Substitutions in a nanobody modelled against a DksA C4-type domain-containing protein

The target is a DksA C4-type domain-containing protein from a Patescibacteria bacterium.

Target sequence: MPEIIVDLPPSFKAPEVDAVLDKIFGRSRTKSIKDATCIKCEDTDLSFKDELSVIEYSISGLCQTCQDDLFGDE

Starting nanobody, numbered sequentially along the chain: QVQLVESGGGLVQAGGSLRLSCTASGRTSGIYIMAWFRQAPGKEREFLATVVPKGGSTYYMDSVKGRFTISRDKGKNTVYLQMDSLKPEDTAVYYCTAIELRPGGNDYWGQGTQVTVSS

None of these binders has been made or assayed, and all structures and effects on binding are predictions.

The first step, Ile33Asp/Val52Thr, scores far below the starting design, which remains the reference. Both original residues, in CDR1 and CDR2 respectively, rest against target Ile24, whereas the variant has no reliable pose. Polar groups probably suit this hydrophobic spot poorly.

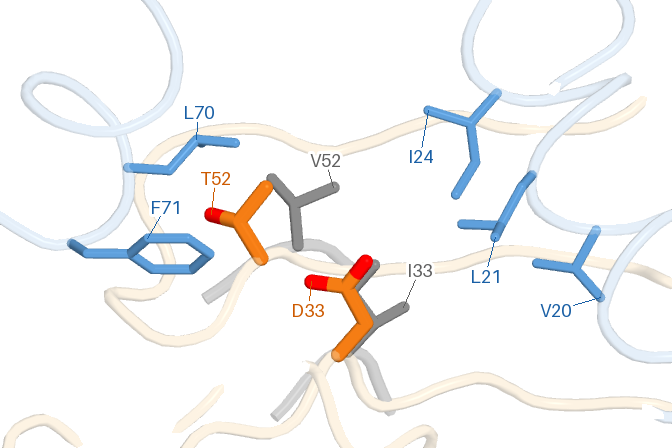
Ile33Asp/Val52Thr near target Ile24 and Phe71, with old side chains in gray, new ones in orange and target residues in blue. These views use one predicted model apiece and draw its polar contacts as dashes; the discussion ignores those that don't recur across predictions.

Tyr32Gln/Val52Ile is predicted to boost binding and becomes the reference. In CDR1, Gln32 meets target Phe71, where Tyr32 had no stable partner and binder Ile31 now loses contact. The larger Ile52 spans target Ile24 and Phe71, and binder Lys54 and Arg102 gain backbone hydrogen bonds to target Asp68 and Phe71, respectively. Fuller coverage of Phe71 may explain the gain, though neither substitution is isolated.

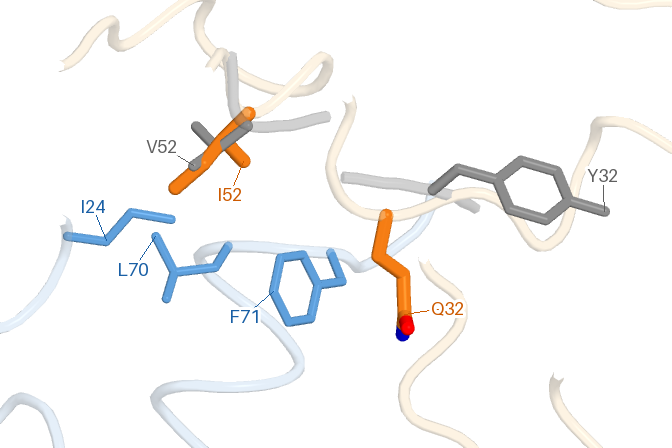
Tyr32Gln/Val52Ile with target Ile24, Leu70 and Phe71.

Lys54Arg/Gly104Tyr leaves the modelled interface about level and is not retained. In CDR2, Arg54 preserves the hydrogen bonds to the backbone of target Asp69 and Gly72, drops that to Asp68 and forms a salt bridge with Glu74. Position 104 in CDR3 stays unengaged. Binder Ile52 and Arg102 release target Phe71, perhaps offsetting the new bridge.

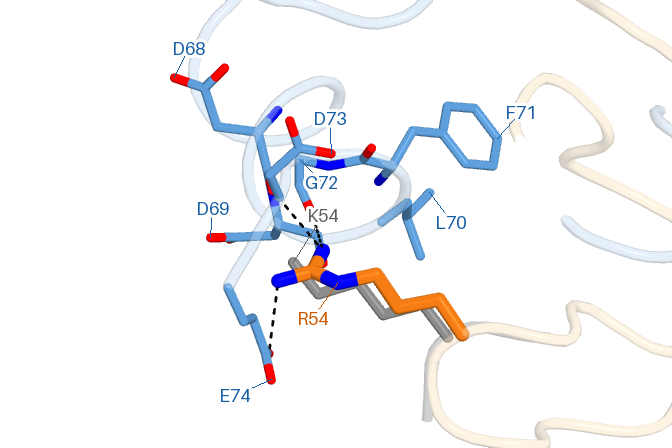
Lys54Arg beside the target stretch from Asp68 to Glu74.

With Ala35Val/Arg102Met, the modelled interface deteriorates. Val35 in CDR1 sits more firmly against target Val20, but binder Phe47, Thr50 and Ile52 lose target Ala19, Val20 and Ile24, respectively, suggesting crowding. In CDR3, Met102 lacks arginine's hydrogen bond to the backbone of target Phe71 and only grazes Glu56 and Ile59.

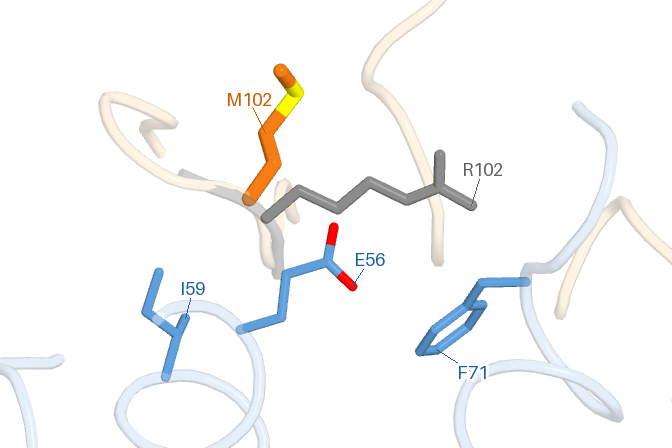
Arg102Met with target Glu56, Ile59 and Phe71.

Lys54Asp/Leu101Asp is predicted to be severely damaging. Leu101 in CDR3 normally nestles among target Leu21, Ile59, Ser60 and Phe71, while Lys54 lies along an acidic stretch of the target. Burying one carboxylate and bringing another near like charges could each explain why no dependable pose emerges.

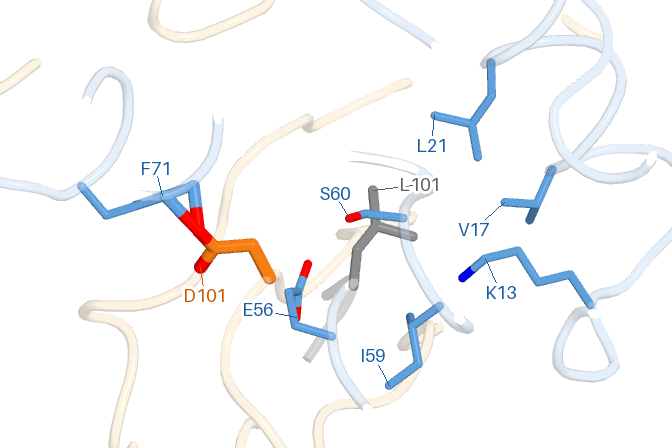
Leu101Asp amid target Leu21, Ile59, Ser60 and Phe71.

Ile52Tyr/Lys54Ser scores far below the reference. Tyr52 trades target Phe71 for Phe25 and Leu70 and hydrogen-bonds to the backbone of Ile24. Ser54, apparently too short to replace lysine's hydrogen bonds, merely brushes target Leu70. Binder Tyr60 also loses its backbone hydrogen bond to target Lys23.

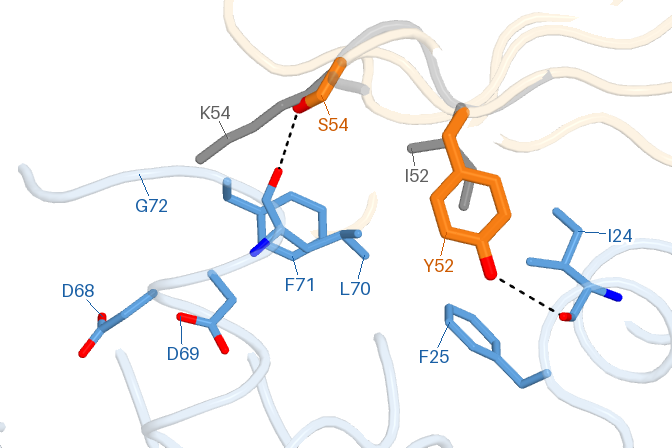
Ile52Tyr/Lys54Ser with target Ile24, Phe25 and Asp68 to Gly72.

Thr50Ile/Leu101Thr is predicted to diminish binding sharply. Thr50 in CDR2 ordinarily touches target Val20 and Ile24, but the variant cannot be placed with confidence. Isoleucine may crowd that site, or the smaller, polar threonine may underfill the hydrophobic pocket that held Leu101.

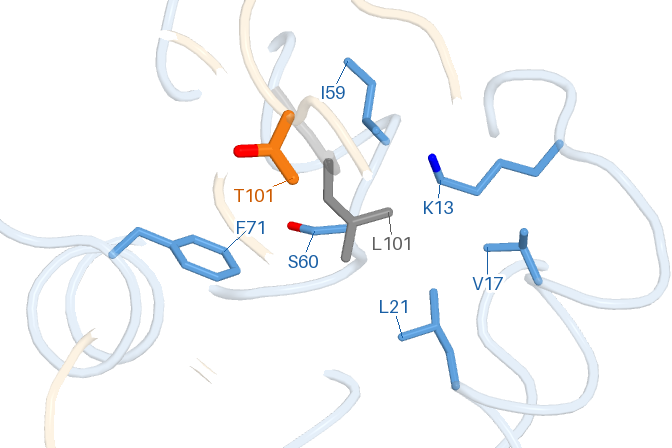
Leu101Thr with target Leu21, Ile59, Ser60 and Phe71.

The modelled interface deteriorates greatly with Ile33Tyr/Lys54Pro, again leaving the pose uncertain. The tyrosine ring may be too bulky for the place Ile33 occupies against target Ile24 and Phe71. Proline cannot donate the hydrogen bonds of Lys54 and may also distort CDR2.

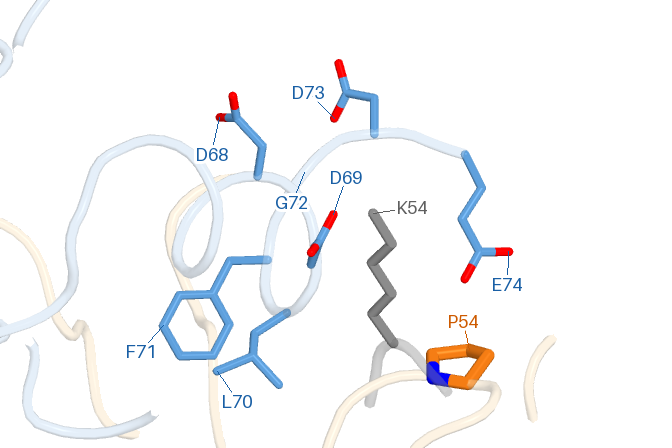
Lys54Pro, overlaid on the reference pose, beside target Asp68 to Glu74.

Tyr59Arg/Leu101Phe scores below the reference. Arg59 in CDR2 keeps tyrosine's contact with target Ile24, bonds to its backbone and reaches Lys23. Phe101 retains leucine's partners and adds target Lys13. Binder Gln32 gains a hydrogen bond to target Glu56, while Arg102 loses its bond to target Phe71. These contacts do not readily explain the decline.

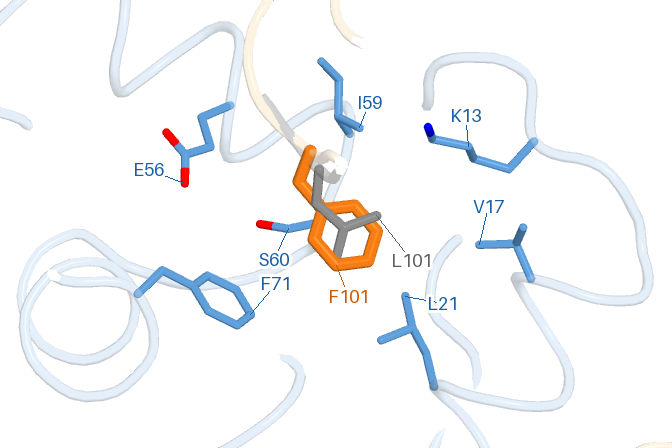
Leu101Phe with target Lys13, Leu21, Ile59, Ser60 and Phe71.

Ile52Asp/Gly55Arg is predicted to be damaging. Asp52 gives up target Ile24 and Phe71 and scarcely reaches Leu70. Arg55, replacing an unengaged CDR2 glycine, meets target Leu70 but approaches the like charge of Lys40. Binder Lys54 also loses its bonds to target Asp68 and Gly72. Lost hydrophobic contact and repulsion may both contribute.

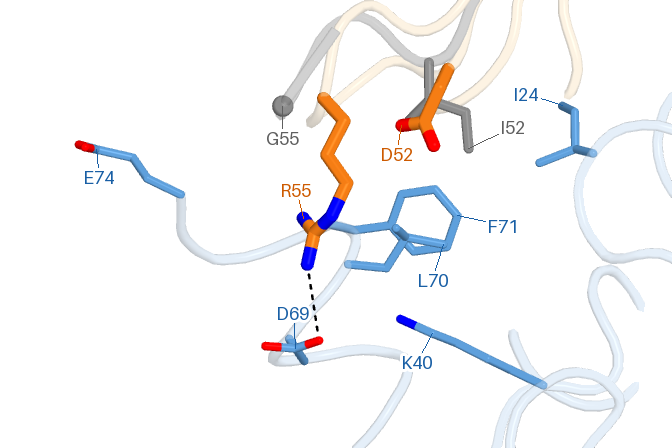
Ile52Asp/Gly55Arg near target Ile24, Lys40, Leu70 and Phe71.

For Gly55Leu/Leu101Lys, predicted binding falls steeply. No credible pose is found, plausibly because lysine brings a charge into the largely nonpolar pocket of Leu101. Replacing the flexible Gly55 could also strain CDR2.

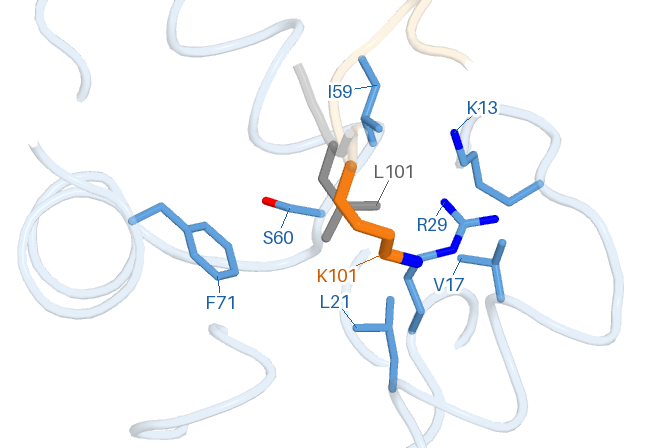
Leu101Lys, overlaid on the reference pose, with target Leu21, Ile59 and Phe71.

Glu100Asn/Pro103Ile, both in CDR3, is predicted to be advantageous and becomes the reference. Asn100 keeps the backbone hydrogen bond to target Lys13. Ile103 extends proline's contacts with target Ile55 and Glu56 to Leu52, and its backbone, which unlike proline's carries an amide hydrogen, bonds to Glu56. Binder Arg102 gains a salt bridge to target Glu56, and binder Ala35 settles against target Val20. Together these gains appear to outweigh the loss of target Phe71 by binder Ile33 and Ile52.

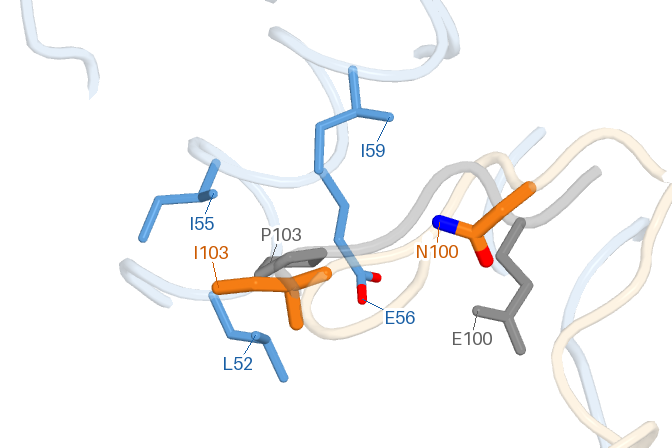
Glu100Asn/Pro103Ile with target Leu52, Ile55, Glu56 and Ile59.

Gly104Tyr/Asn106Tyr scores far below the new reference. Tyr104 now reaches target Ile55 and Ile59, while position 106, also in CDR3, remains without a partner. However, binder Ile103 loses target Leu52, Ala35 loses target Val20, and Tyr60 loses its bond to target Lys23, suggesting that the added bulk shifts the binder.

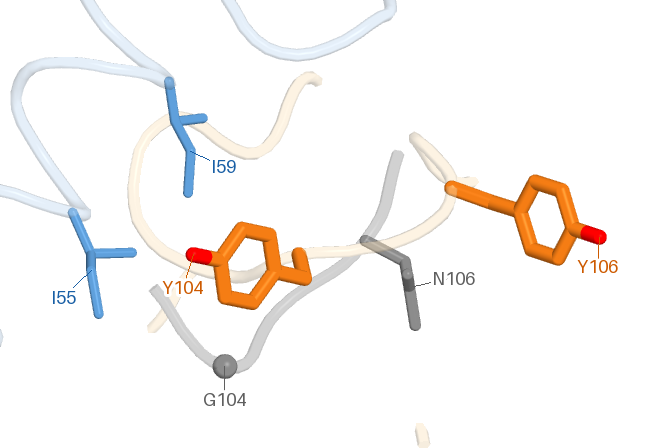
Gly104Tyr/Asn106Tyr near target Ile55 and Ile59, with the earlier binder overlaid on the new pose.

Lys54Arg/Gly104Tyr, applied to this reference, is predicted to diminish binding greatly. Arg54 keeps target Asp69 and Leu70 but drops the bond to Gly72. Tyr104 contacts target Ser11, Ile55 and Ile59, and binder Ala35, Tyr60 and Ile103 suffer the same losses as in the preceding step. This points to Tyr104 as the likely cause. The pair was tolerated earlier, when that ring stayed clear of the target.

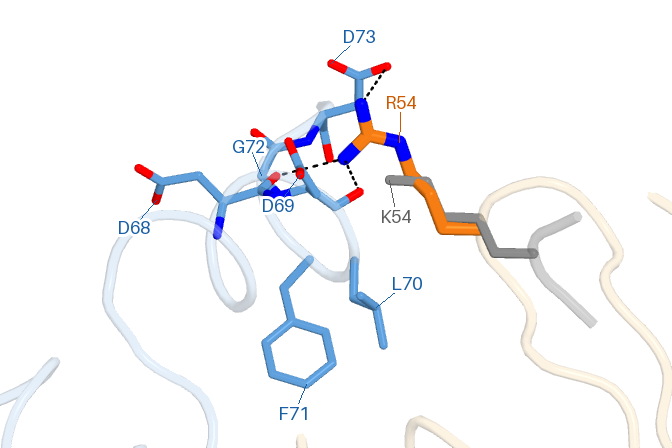
Lys54Arg beside target Asp68 to Asp73.

The modelled interface deteriorates with Lys54Arg/Asn106Tyr. Arg54 again holds target Asp69 and Leu70 and loses Gly72, this time adding Phe71. Tyr106 finds no partner, and binder Tyr59 parts from target Lys23. The contacts offer no clear cause.

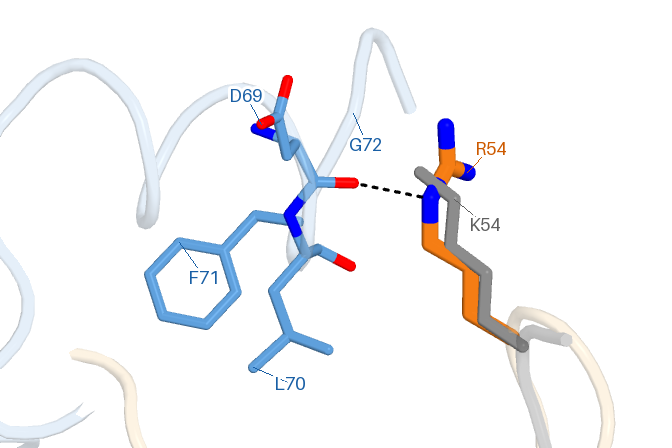
Lys54Arg with target Asp69, Leu70, Phe71 and Gly72.

Ile52Arg/Ile99Met is predicted to be strongly damaging. Met99 in CDR3 preserves isoleucine's contacts with target Val17 and Val20, but Arg52 abandons target Ile24 and nears the positive Lys40, making it the likelier culprit. Binder Ala35, Tyr59 and Tyr60 also lose their hold on the target helix.

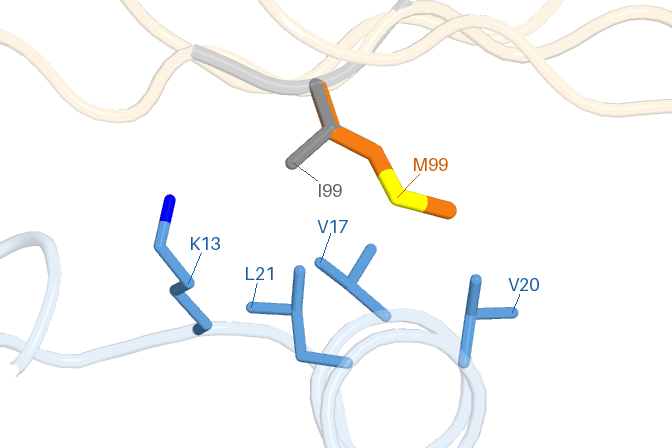
Ile99Met with target Val17, Val20 and Leu21.

Gly30Asp/Lys54Arg scores above the reference and replaces it. Position 30 in CDR1 has no lasting target contact before or after. Arg54 retains the bond to the backbone of target Asp69 and the contact with Leu70, but not the bond to Gly72. Binder Arg102 gains a salt bridge to target Asp73, which may account for the improvement. Because Lys54Arg brings no gain in its other pairings, an indirect effect of Asp30 is possible.

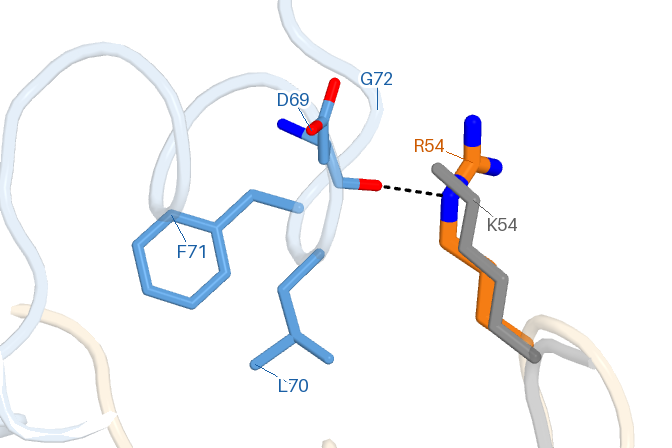
Lys54Arg next to target Asp69 to Gly72.

Arg54Gly/Asp107Arg scores far below this reference. Gly54 loses the hydrogen bond to target Asp69 and the contact with Leu70. In CDR3, Arg107 swaps aspartate's salt bridge with target Lys13 for one with Glu16. Binder Ala35 and Thr50 leave target Val20, and Tyr59 leaves target Ile24, so the new bridge seems inadequate compensation.

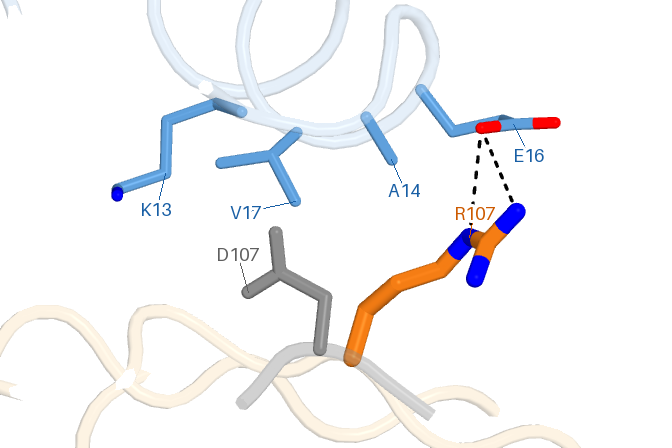
Asp107Arg with target Lys13, Glu16 and Val17.

The best design overall carries Gly30Asp/Tyr32Gln/Val52Ile/Lys54Arg/Glu100Asn/Pro103Ile. It scores far above the starting nanobody, and its interface is predicted with confidence.

Final sequence: QVQLVESGGGLVQAGGSLRLSCTASGRTSDIQIMAWFRQAPGKEREFLATVIPRGGSTYYMDSVKGRFTISRDKGKNTVYLQMDSLKPEDTAVYYCTAINLRIGGNDYWGQGTQVTVSS

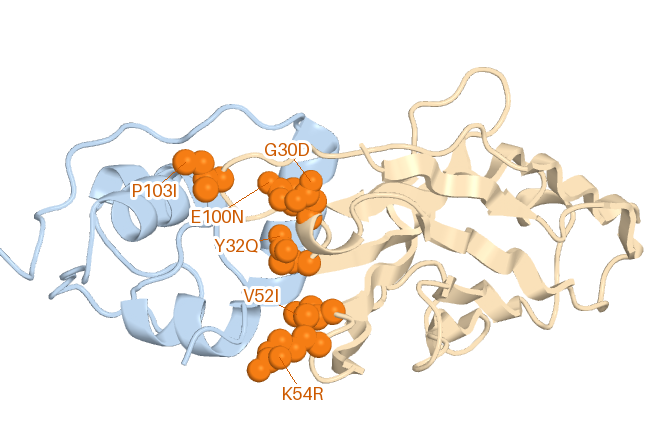
The final complex, with the target in pale blue, the binder in pale orange and side chains that differ from the start as orange spheres.

Since every step pairs substitutions, single-position preferences are inferences. The predictions favor close, largely hydrophobic coverage of target Val17, Val20 and Ile24 by binder Ile33, Ala35, Thr50, Ile52, Tyr59 and Ile99, flanked by framework Phe37, Phe47, Met61 and Trp109. Medium aliphatic side chains fare best at binder position 52, at 101 against target Leu21 and Phe71, and at 103 against target Leu52 and Ile55, with Gln32 also covering target Phe71. Around this core, the models prefer a long basic residue at 54 that bonds to the backbone of target Asp69, arginine at 102 for target Glu56 and Asp73, and aspartate at 107 for target Lys13.

The predictions disfavor charged residues at binder positions 33, 52 and 101, aromatic rings at those same sites, short side chains or proline at 54, positive charge near target Lys40, and tyrosine at 104 alongside Ile103. Added contacts tend not to pay when they loosen the binder's grip on the target helix bearing Val20, Lys23 and Ile24.